# Refining a nanobody against ribonuclease VapC

The target is VapC from Actinomycetes, a ribonuclease of a family known from bacterial toxin–antitoxin systems. The site comprises a helical face, the short stretch ending in an exposed aspartate farther along the chain, and a loop near the C-terminus.

Target sequence: MNFLFDTNVIAELTTRTKPDERVLAWFHSTPRPSRYVSVITIGEIEAGVAATPDSLRQARYAQALADVRHEYRSRIAVIGEPEAITYVAMHRRLKAAGTNIDPADALIAATALANDWTVATRNAKHFERTGASVVNPWDHAA

Starting nanobody: DVQLQASGGGSVQAGGSLRLSCVASQNNIEDFTFGWYRQVPGSQRERVALILFDATLYAGSVEGRFTISRDNAKNSIYLQMNNLKPEDSAVYYCRAQYSGKYWGQGTQVTVSS

Predicted starting complex, target first:
């Protein structure tokens, strides 16, 4: 089973001095080759680094981003044609149902769905009705 | 919550065709994402086809030979399998997803050379 980590999971694992024990236990229960990060998450972390006003915090976040790029260098999921097709269909279905979704969440869900992966996220409700499989590491029994 | 009944499996010679059907217990299936999966003993299930709204995706190994479709009036999802090969032999499962994941019972497809 392959996992696509949402930004909040990556942030918990890389920017917290003491990550939640349930998230850590869940993370260590996954094989390293099964762990993927979306290009959207890379973009979100980069933007968060640029927006941080405190220089010491910005440097720490920049280091976390570098560590993510290194750890996931062969497991960064791109948005190609299958992901784009899935995204457009998902967006049209959700729009027809009157459901709003953040574009970043929709792209992450579409990437997972196109690859038959599971989204790992704290915000499982945001992925409701996307059709993607979802797991919340904060619900893991530690 | 949602029950799925898969059928249409059987034995066929290479080059033949089969049509699998999956009937959902619940109306308004247009909101669900559906997939057809297959499993060979000792292996994990692999997805061969997906239908989401008006879009379809296929595994490379079946593209051009398999077609997934939906009939909302009959609460049914189909997999048309043409030009079947011995490597297509497997137990086939349909899967529905909306807020949860629901699996049908498997139906055996056996393709002889």
């Amino acid at each position: 089973m392959n996992f696509l980590f949402d930004t909040n999971v990556i942030a918990e694992l890389t920017t917290r001095t003491k990550p939640d024990e349930r998230v850590l236990a869940w993370f260590h229960s996954t094989p390293r080759p099964s762990r993927y990060v979306s290009v959207i998450t890379i973009g979100e972390i980069e933007a968060g680094v640029a927006a941080t006003p405190d220089s010491l915090r910005q440097a720490r976040y920049a280091q976390a981003l570098a560590d993510v790029r290194h750890e996931y260098r062969s497991r960064i999921a791109v948005i190609g044609e299958p992901e784009a097709i899935t995204y457009v269909a998902m967006h049209r279905r959700l729009k027809a149902a009157g459901t709003n979704i953040d574009p970043a969440d929709a792209l992450i869900a579409a990437t997972a769905l196109a690859n038959d992966w599971t989204v790992a996220t704290r915000n499982a409700k945001h992925f409701e009705r996307t059709g993607a499989s979802v797991v919340n590491p904060w619900d893991h029994a530690a | 919550d949602v029950q799925l009944q898969a059928s249409g499996g059987g034995s066929v010679q290479a080059g033949g065709s089969l049509r699998l059907s999956c009937v959902a217990s619940q109306n308004n299936i247009e909101d669900f994402t559906f997939g057809w999966y297959r499993q060979v003993p000792g292996s994990q299930r692999e997805r061969v086809a997906l239908i989401l709204f008006d879009a379809t995706l296929y595994a490379g190994s079946v593209e051009g030979r398999f077609t997934i479709s939906r009939d909302n009036a009959k609460n049914s999802i189909y997999l048309q399998m043409n030009n079947l090969k011995p490597e297509d032999s497997a137990v086939y499962y349909c899967r529905a997803q909306y807020s949860g994941k629901y699996w049908g019972q498997g139906t055996q497809v056996t393709v002889s050379s």

Numbering runs sequentially along each chain rather than following an antibody scheme. All structures and binding changes here are computed predictions, not laboratory measurements.

At the outset, the binder's CDR2 lies against the target's helices, from Pro82 to Arg93 and around Leu113, while CDR1 hydrogen bonds to target Arg93. Binder Tyr37, Arg47 and Arg95 surround target Asp116, and CDR3 reaches the target segment from Arg129 to Ser133. Each trial is compared with the parent sequence, meaning the best design so far.

## Trial 1: Position 31

Changing aspartate 31 to tyrosine in CDR1 leaves predicted affinity about the same. Both residues hydrogen bond to target Arg93 through their backbone, which needs no particular side chain. The ring adds packing against target Ala96 and Ala97, without evident benefit. The parent sequence stays.

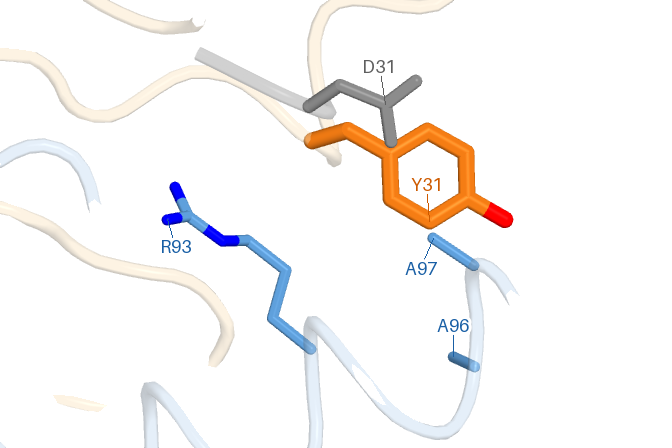
Aspartate 31 (gray) to tyrosine (orange), with target Arg93, Ala96 and Ala97 in blue. Dashes in these pictures mark polar contacts in a single prediction; the description keeps to bonds found in a majority of the models.

## Trial 2: Position 57

Replacing leucine 57 with phenylalanine in CDR2 is predicted to weaken binding greatly. Leucine fits against target Pro82 and Ala114, whereas the variant cannot be placed reliably on the target. A rigid ring may be too large for this spot, and leucine is retained.

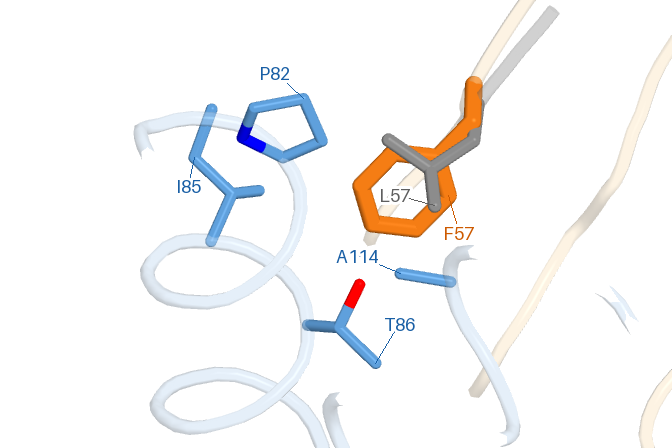
Leucine 57 to phenylalanine, near target Pro82, Ile85, Thr86 and Ala114.

## Trial 3: Position 52

With leucine 52 changed to isoleucine in CDR2, the modelled interaction is essentially unchanged. Leucine rests on target Ala89, Met90 and Arg93; isoleucine meets Thr86 and Leu113 instead. The two similarly sized side chains seem to cover this largely nonpolar patch equally well. Leucine remains.

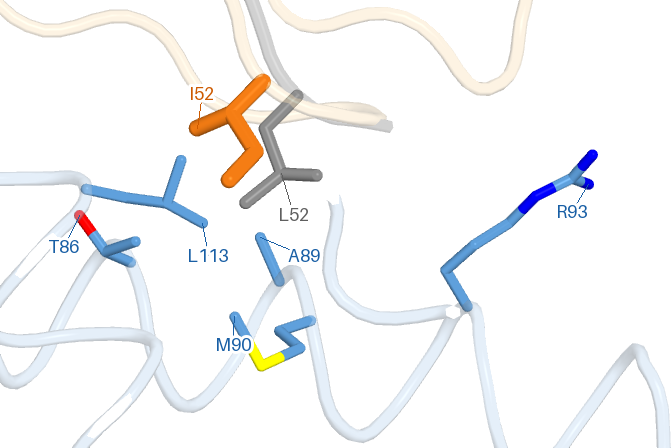
Leucine 52 to isoleucine, among target Thr86, Ala89, Met90, Arg93 and Leu113.

## Trial 4: Position 99

Predicted affinity rises when serine 99 is changed to glycine in CDR3. Serine has no consistent contact, but the glycine backbone hydrogen bonds to the backbone of target Gly131 and to Ser133. Glycine's flexibility probably lets the loops approach closely. Elsewhere, binder Asp31 gains a salt bridge to target Arg93, while binder Thr33 loses its hydrogen bond there. This variant becomes the parent sequence.

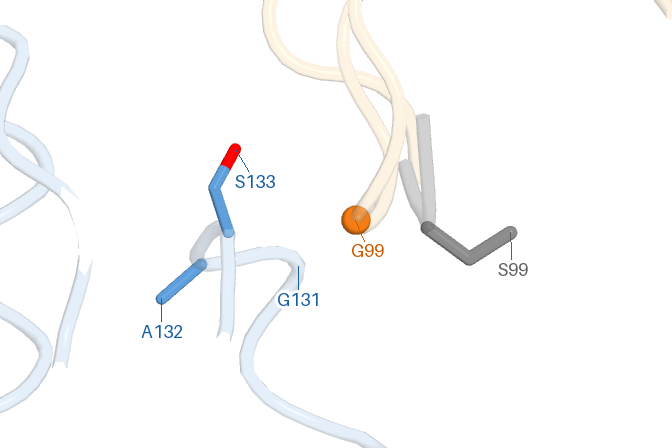
Serine 99 to glycine beside target Gly131, Ala132 and Ser133, with the old binder overlaid on the new pose.

## Trial 5: Position 55

The replacement of alanine 55 with isoleucine in CDR2 is computed to be highly unfavorable. Alanine only grazes target Ile85 and Ala89, and isoleucine packs against both. However, binder Leu57 loses target Pro82 and Ile85, and binder Leu52 loses target Thr86. The extra bulk may wedge CDR2 away from the helix, so filling a gap can cost neighboring contacts. Alanine is kept.

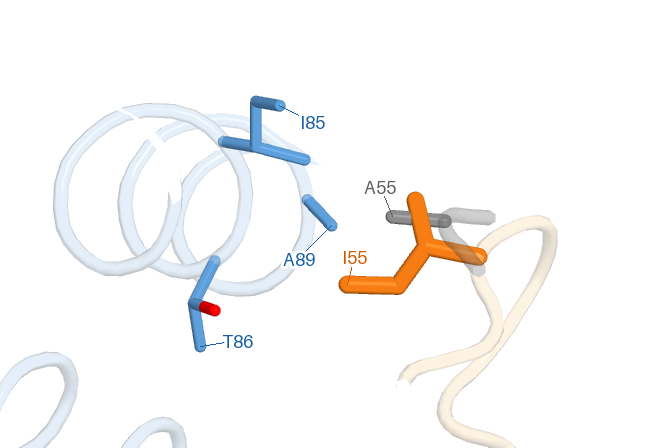
Alanine 55 to isoleucine, facing target Ile85, Thr86 and Ala89.

## Trial 6: Position 97

Changing glutamine 97 to threonine in CDR3 makes little difference to predicted affinity. Glutamine hydrogen bonds to target Ser133 and the Gly131 backbone; the shorter threonine simply rests against Gly131. New packing of binder Tyr37 and Arg47 on target Asp116 may offset the loss. The parent sequence keeps glutamine.

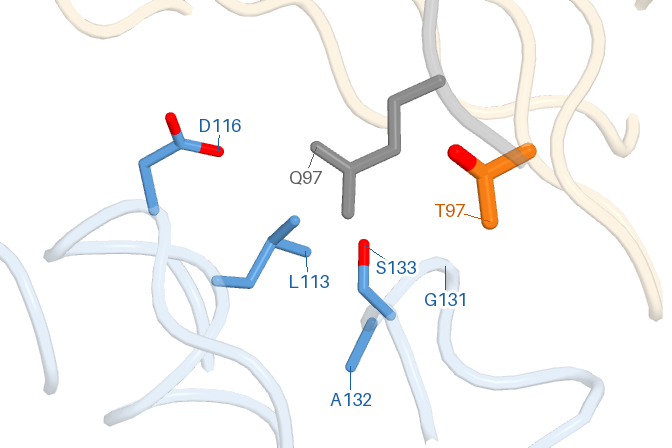
Glutamine 97 to threonine, with target Asp116, Gly131, Ala132 and Ser133.

## Trial 7: Position 33

The modelled interaction gets much weaker on changing threonine 33 to aspartate in CDR1. Threonine lightly brushes target Leu113, while aspartate forms a salt bridge with target Arg93. Binder Asp31 loses its own bridge to that arginine, and binder Phe53 leaves target Ala89 and Met90. The bridge has merely moved, perhaps at the price of burying a charge beside a nonpolar surface. Threonine stays.

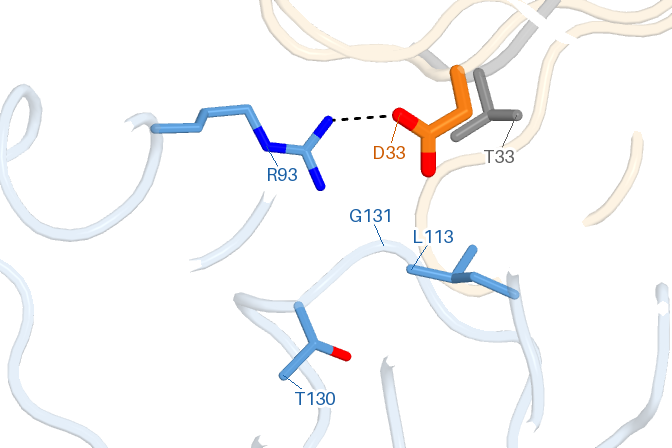
Threonine 33 to aspartate, near target Arg93, Leu113, Thr130 and Gly131.

## Trial 8: Position 52

Changing leucine 52 to glutamate makes predicted affinity fall sharply. In the parent sequence, this leucine packs against target Thr86 and Leu113; with glutamate, no dependable binding arrangement emerges. A carboxylate would probably have to shed water here without adequate compensation. The replacement is dropped.

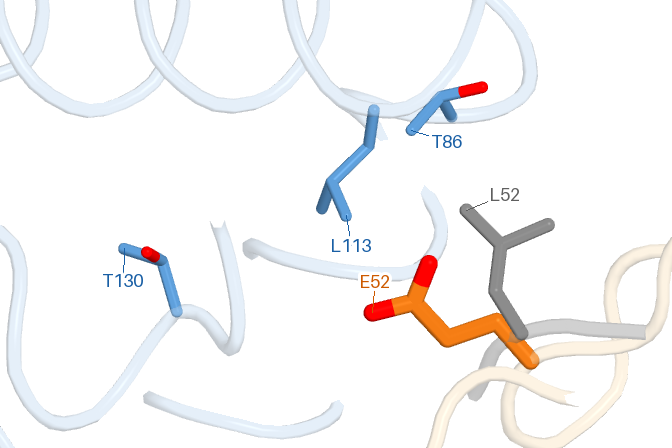
Leucine 52 to glutamate near target Thr86, Leu113 and Thr130, with the variant overlaid on the earlier pose.

## Trial 9: Position 31

Aspartate 31 to tyrosine, now in the presence of Gly99, is predicted to strengthen binding. Aspartate's salt bridges with target Arg93 and Arg129 give way to a backbone hydrogen bond with Arg93, so the contacts do not explain the gain. The contrast with trial 1 shows that an outcome can depend on the surrounding sequence. Tyr31 is carried forward.

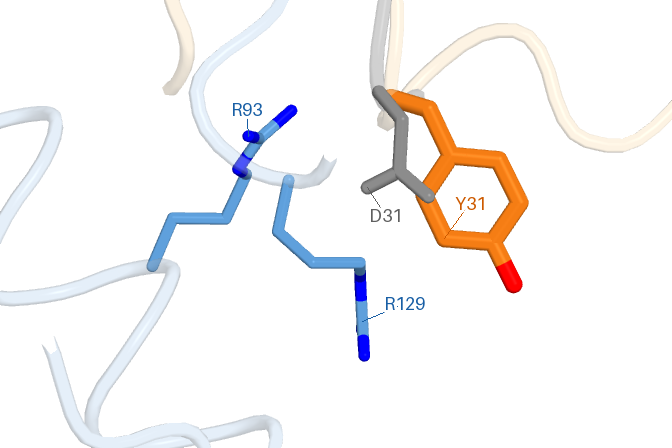
Aspartate 31 to tyrosine, beside target Arg93 and Arg129.

## Trial 10: Position 98

Predicted affinity drops steeply with tyrosine 98 changed to arginine in CDR3. Tyrosine lies against target Arg129 and Gly131, but arginine finds no lasting partner. Binder Gly99 also loses its hydrogen bonds, and binder Lys101 its salt bridge to target Asp116. The ring appears to steady this particular arrangement of CDR3, and the parent sequence keeps it.

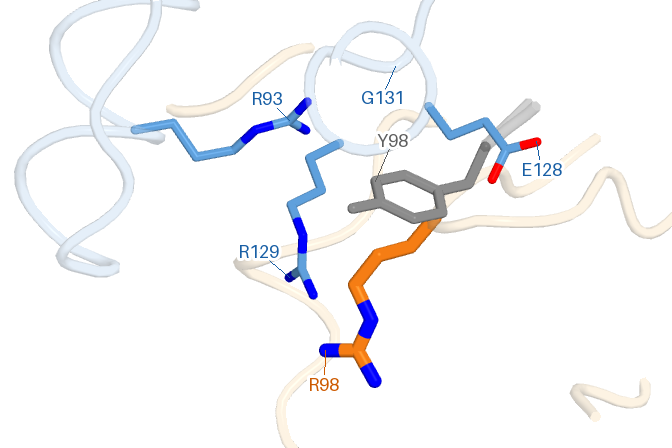
Tyrosine 98 to arginine, near target Arg93, Glu128, Arg129 and Gly131.

## Trial 11: Position 97

Glutamine 97 to threonine, made in the parent sequence carrying Tyr31, is computed to be unfavorable. Threonine again trades hydrogen bonds with target Gly131 and Ser133 for packing on Gly131. This time binder Tyr98 and Gly99 also lose their hold on that glycine, which may explain the difference from trial 6. Glutamine is retained.

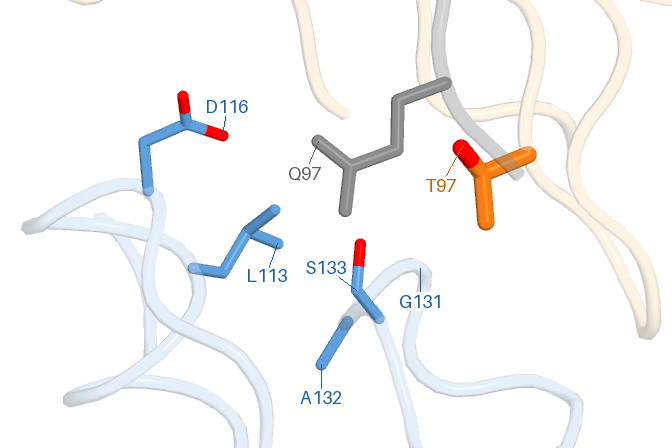
Glutamine 97 to threonine, with target Leu113, Asp116, Gly131 and Ser133.

## Trial 12: Position 53

When phenylalanine 53 is changed to tyrosine in CDR2, the modelled interaction gets stronger. Both rings pack against target Ala89 and Arg93, but tyrosine touches Arg92 in place of Met90. A ring with a polar tip plausibly suits these arginines, which have nonpolar stems and charged ends. Tyr53 joins the parent sequence.

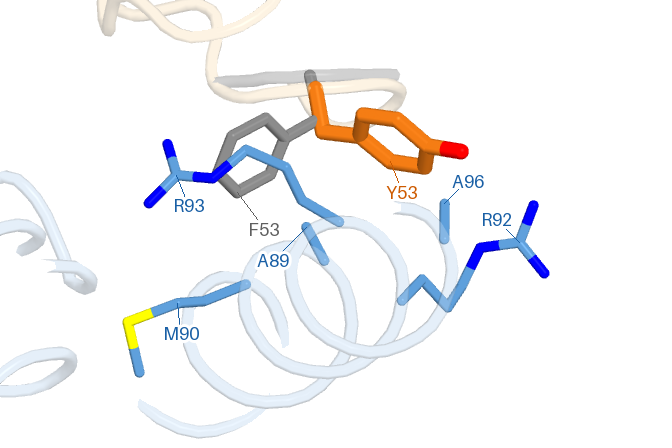
Phenylalanine 53 to tyrosine, against target Ala89, Met90, Arg92 and Arg93.

## Trial 13: Positions 33, 50, 52 and 95

This trial combines threonine 33 to aspartate, leucine 50 to alanine, leucine 52 to glycine and arginine 95 to asparagine. Together they are predicted to weaken binding severely, and the complex cannot be modelled with confidence.

In the parent sequence, binder Thr33 and Leu50 skim target Leu113, Leu52 covers target Ala89 and Met90, and Arg95 pairs with target Asp116. Blame cannot be apportioned, although Asp33 alone was computed to be very costly in trial 7. None is kept.

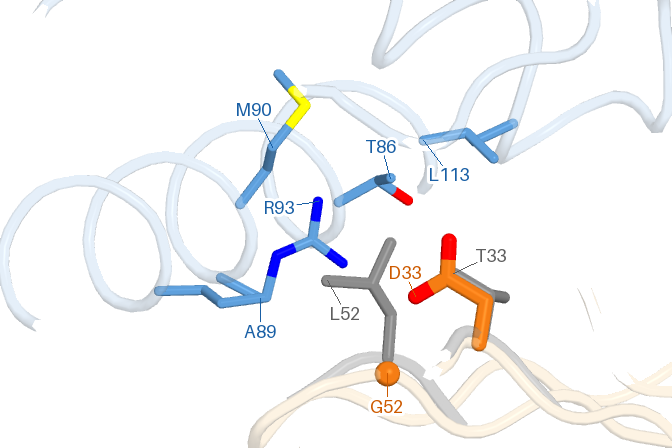
Leucine 52 to glycine and threonine 33 to aspartate near target Ala89, Met90, Arg93 and Leu113, with the variant overlaid on the earlier pose.

## Trial 14: Position 52

Changing leucine 52 to alanine causes a large fall in predicted affinity. Leucine covers target Ala89 and Met90, whereas alanine scarcely reaches Ala89. Binder Tyr53 also loses target Arg92, and binder Leu57 loses target Ile85. Alongside the isoleucine and glutamate results, this suggests that the position needs both nonpolar character and sufficient bulk. Leucine stays.

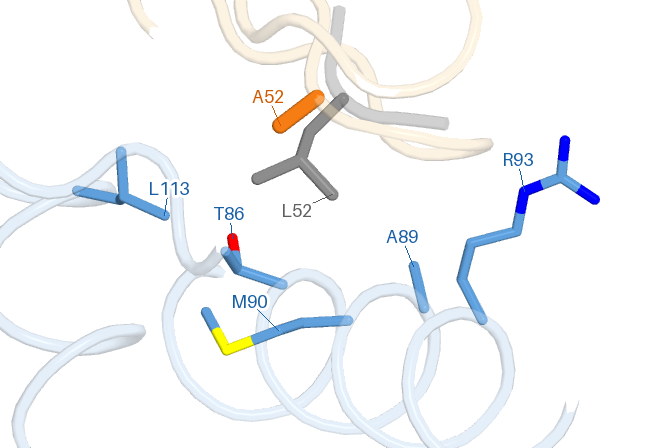
Leucine 52 to alanine, among target Thr86, Ala89, Met90, Arg93 and Leu113.

## Trial 15: Position 53

Tyrosine 53 to aspartate is computed to be strongly unfavorable. Aspartate forms a salt bridge with target Arg92 but gives up the ring's packing across Ala89, Arg92 and Arg93. Some CDR3 bonds to the target disappear as well. Broad coverage seems to matter more here than matching charge, and tyrosine remains.

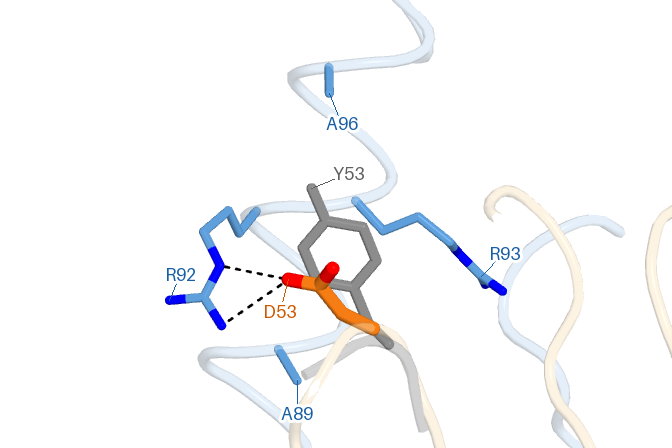
Tyrosine 53 to aspartate, facing target Ala89, Arg92, Arg93 and Ala96.

## Trial 16: Positions 52, 97, 98 and 100

Here leucine 52 to isoleucine is combined with glutamine 97 to threonine, tyrosine 98 to arginine and glycine 100 to lysine. Predicted affinity rises, and all four enter the parent sequence.

Ile52 keeps leucine's contact with target Met90 and exchanges Ala89 for Thr86. Thr97 packs against target Ala132 and Ser133 instead of making glutamine's hydrogen bonds. Arg98 only skims the target loop that tyrosine lay against, and position 100 has no consistent contact before or after. Binder Gly99 gives up its bonds to target Gly131 and Ser133, while binder Thr33 gains a hydrogen bond to the Gly131 backbone and packs on target Leu113.

Individually, Ile52, Thr97 and Arg98 brought no predicted gain, and Lys100 is untested alone. CDR3 may be settling into a different arrangement, but no single replacement can take the credit.

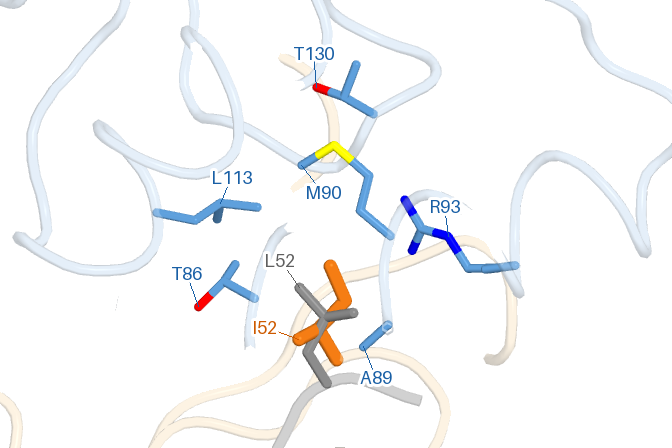
Leucine 52 to isoleucine, with target Thr86, Ala89, Met90 and Leu113.

## Trial 17: Position 95

With arginine 95 changed to histidine in CDR3, the modelled interaction becomes far weaker. Arginine forms a salt bridge with target Asp116; histidine, shorter and mostly uncharged at neutral pH, makes no stable contact. Binder Thr33 also loses its bond to target Gly131. Reach and charge both seem important, and arginine is kept.

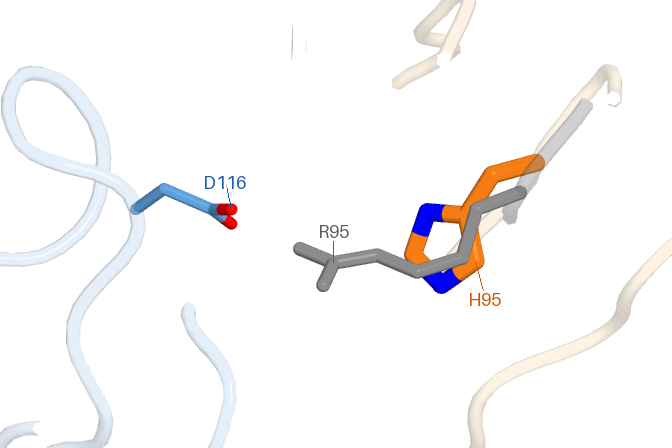
Arginine 95 to histidine, beside target Asp116.

## The resulting design

The best design comes from trial 16 and carries Tyr31, Ile52, Tyr53, Thr97, Arg98, Gly99 and Lys100. Its predicted binding is much stronger than that of the starting nanobody, and its interface is modelled with confidence.

Final sequence: DVQLQASGGGSVQAGGSLRLSCVASQNNIEYFTFGWYRQVPGSQRERVALIIYDATLYAGSVEGRFTISRDNAKNSIYLQMNNLKPEDSAVYYCRATRGKKYWGQGTQVTVSS

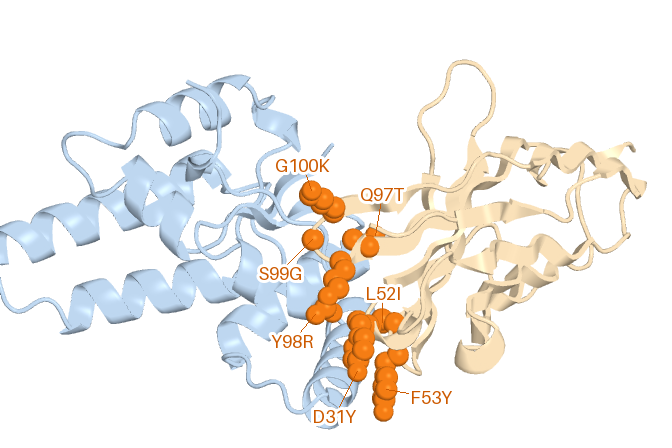
The final complex, with the target pale blue, the binder pale orange and side chains differing from the start as orange spheres.

## What this target wants from a binder

On the helical face, the predictions favor carefully sized side chains: leucine or isoleucine at binder position 52 near target Thr86 and Met90, and a ring, preferably tyrosine, at 53 across target Ala89, Arg92 and Arg93. Small Ala55 and aliphatic Leu57 fare better than the bulkier replacements tried.

At target Asp116, they favor a long, positive side chain at binder position 95. Binder Tyr37 and Arg47 also contact this aspartate, and binder Asp54 pairs with target Arg92, although those positions are untested.

Along the target's C-terminal loop, they favor backbone pairing through binder Gly99, which in the final design bonds to target Ala132 and Val134. Binder positions 97, 98 and 100 are best judged together, and the predicted benefit of Tyr31 also depends on context.

The predictions argue against acidic residues at binder positions 33, 52 and 53, against shrinking 52, and against crowding 55 or 57. Even beside the target's arginines, they favor preserving close packing over trading it for a new salt bridge.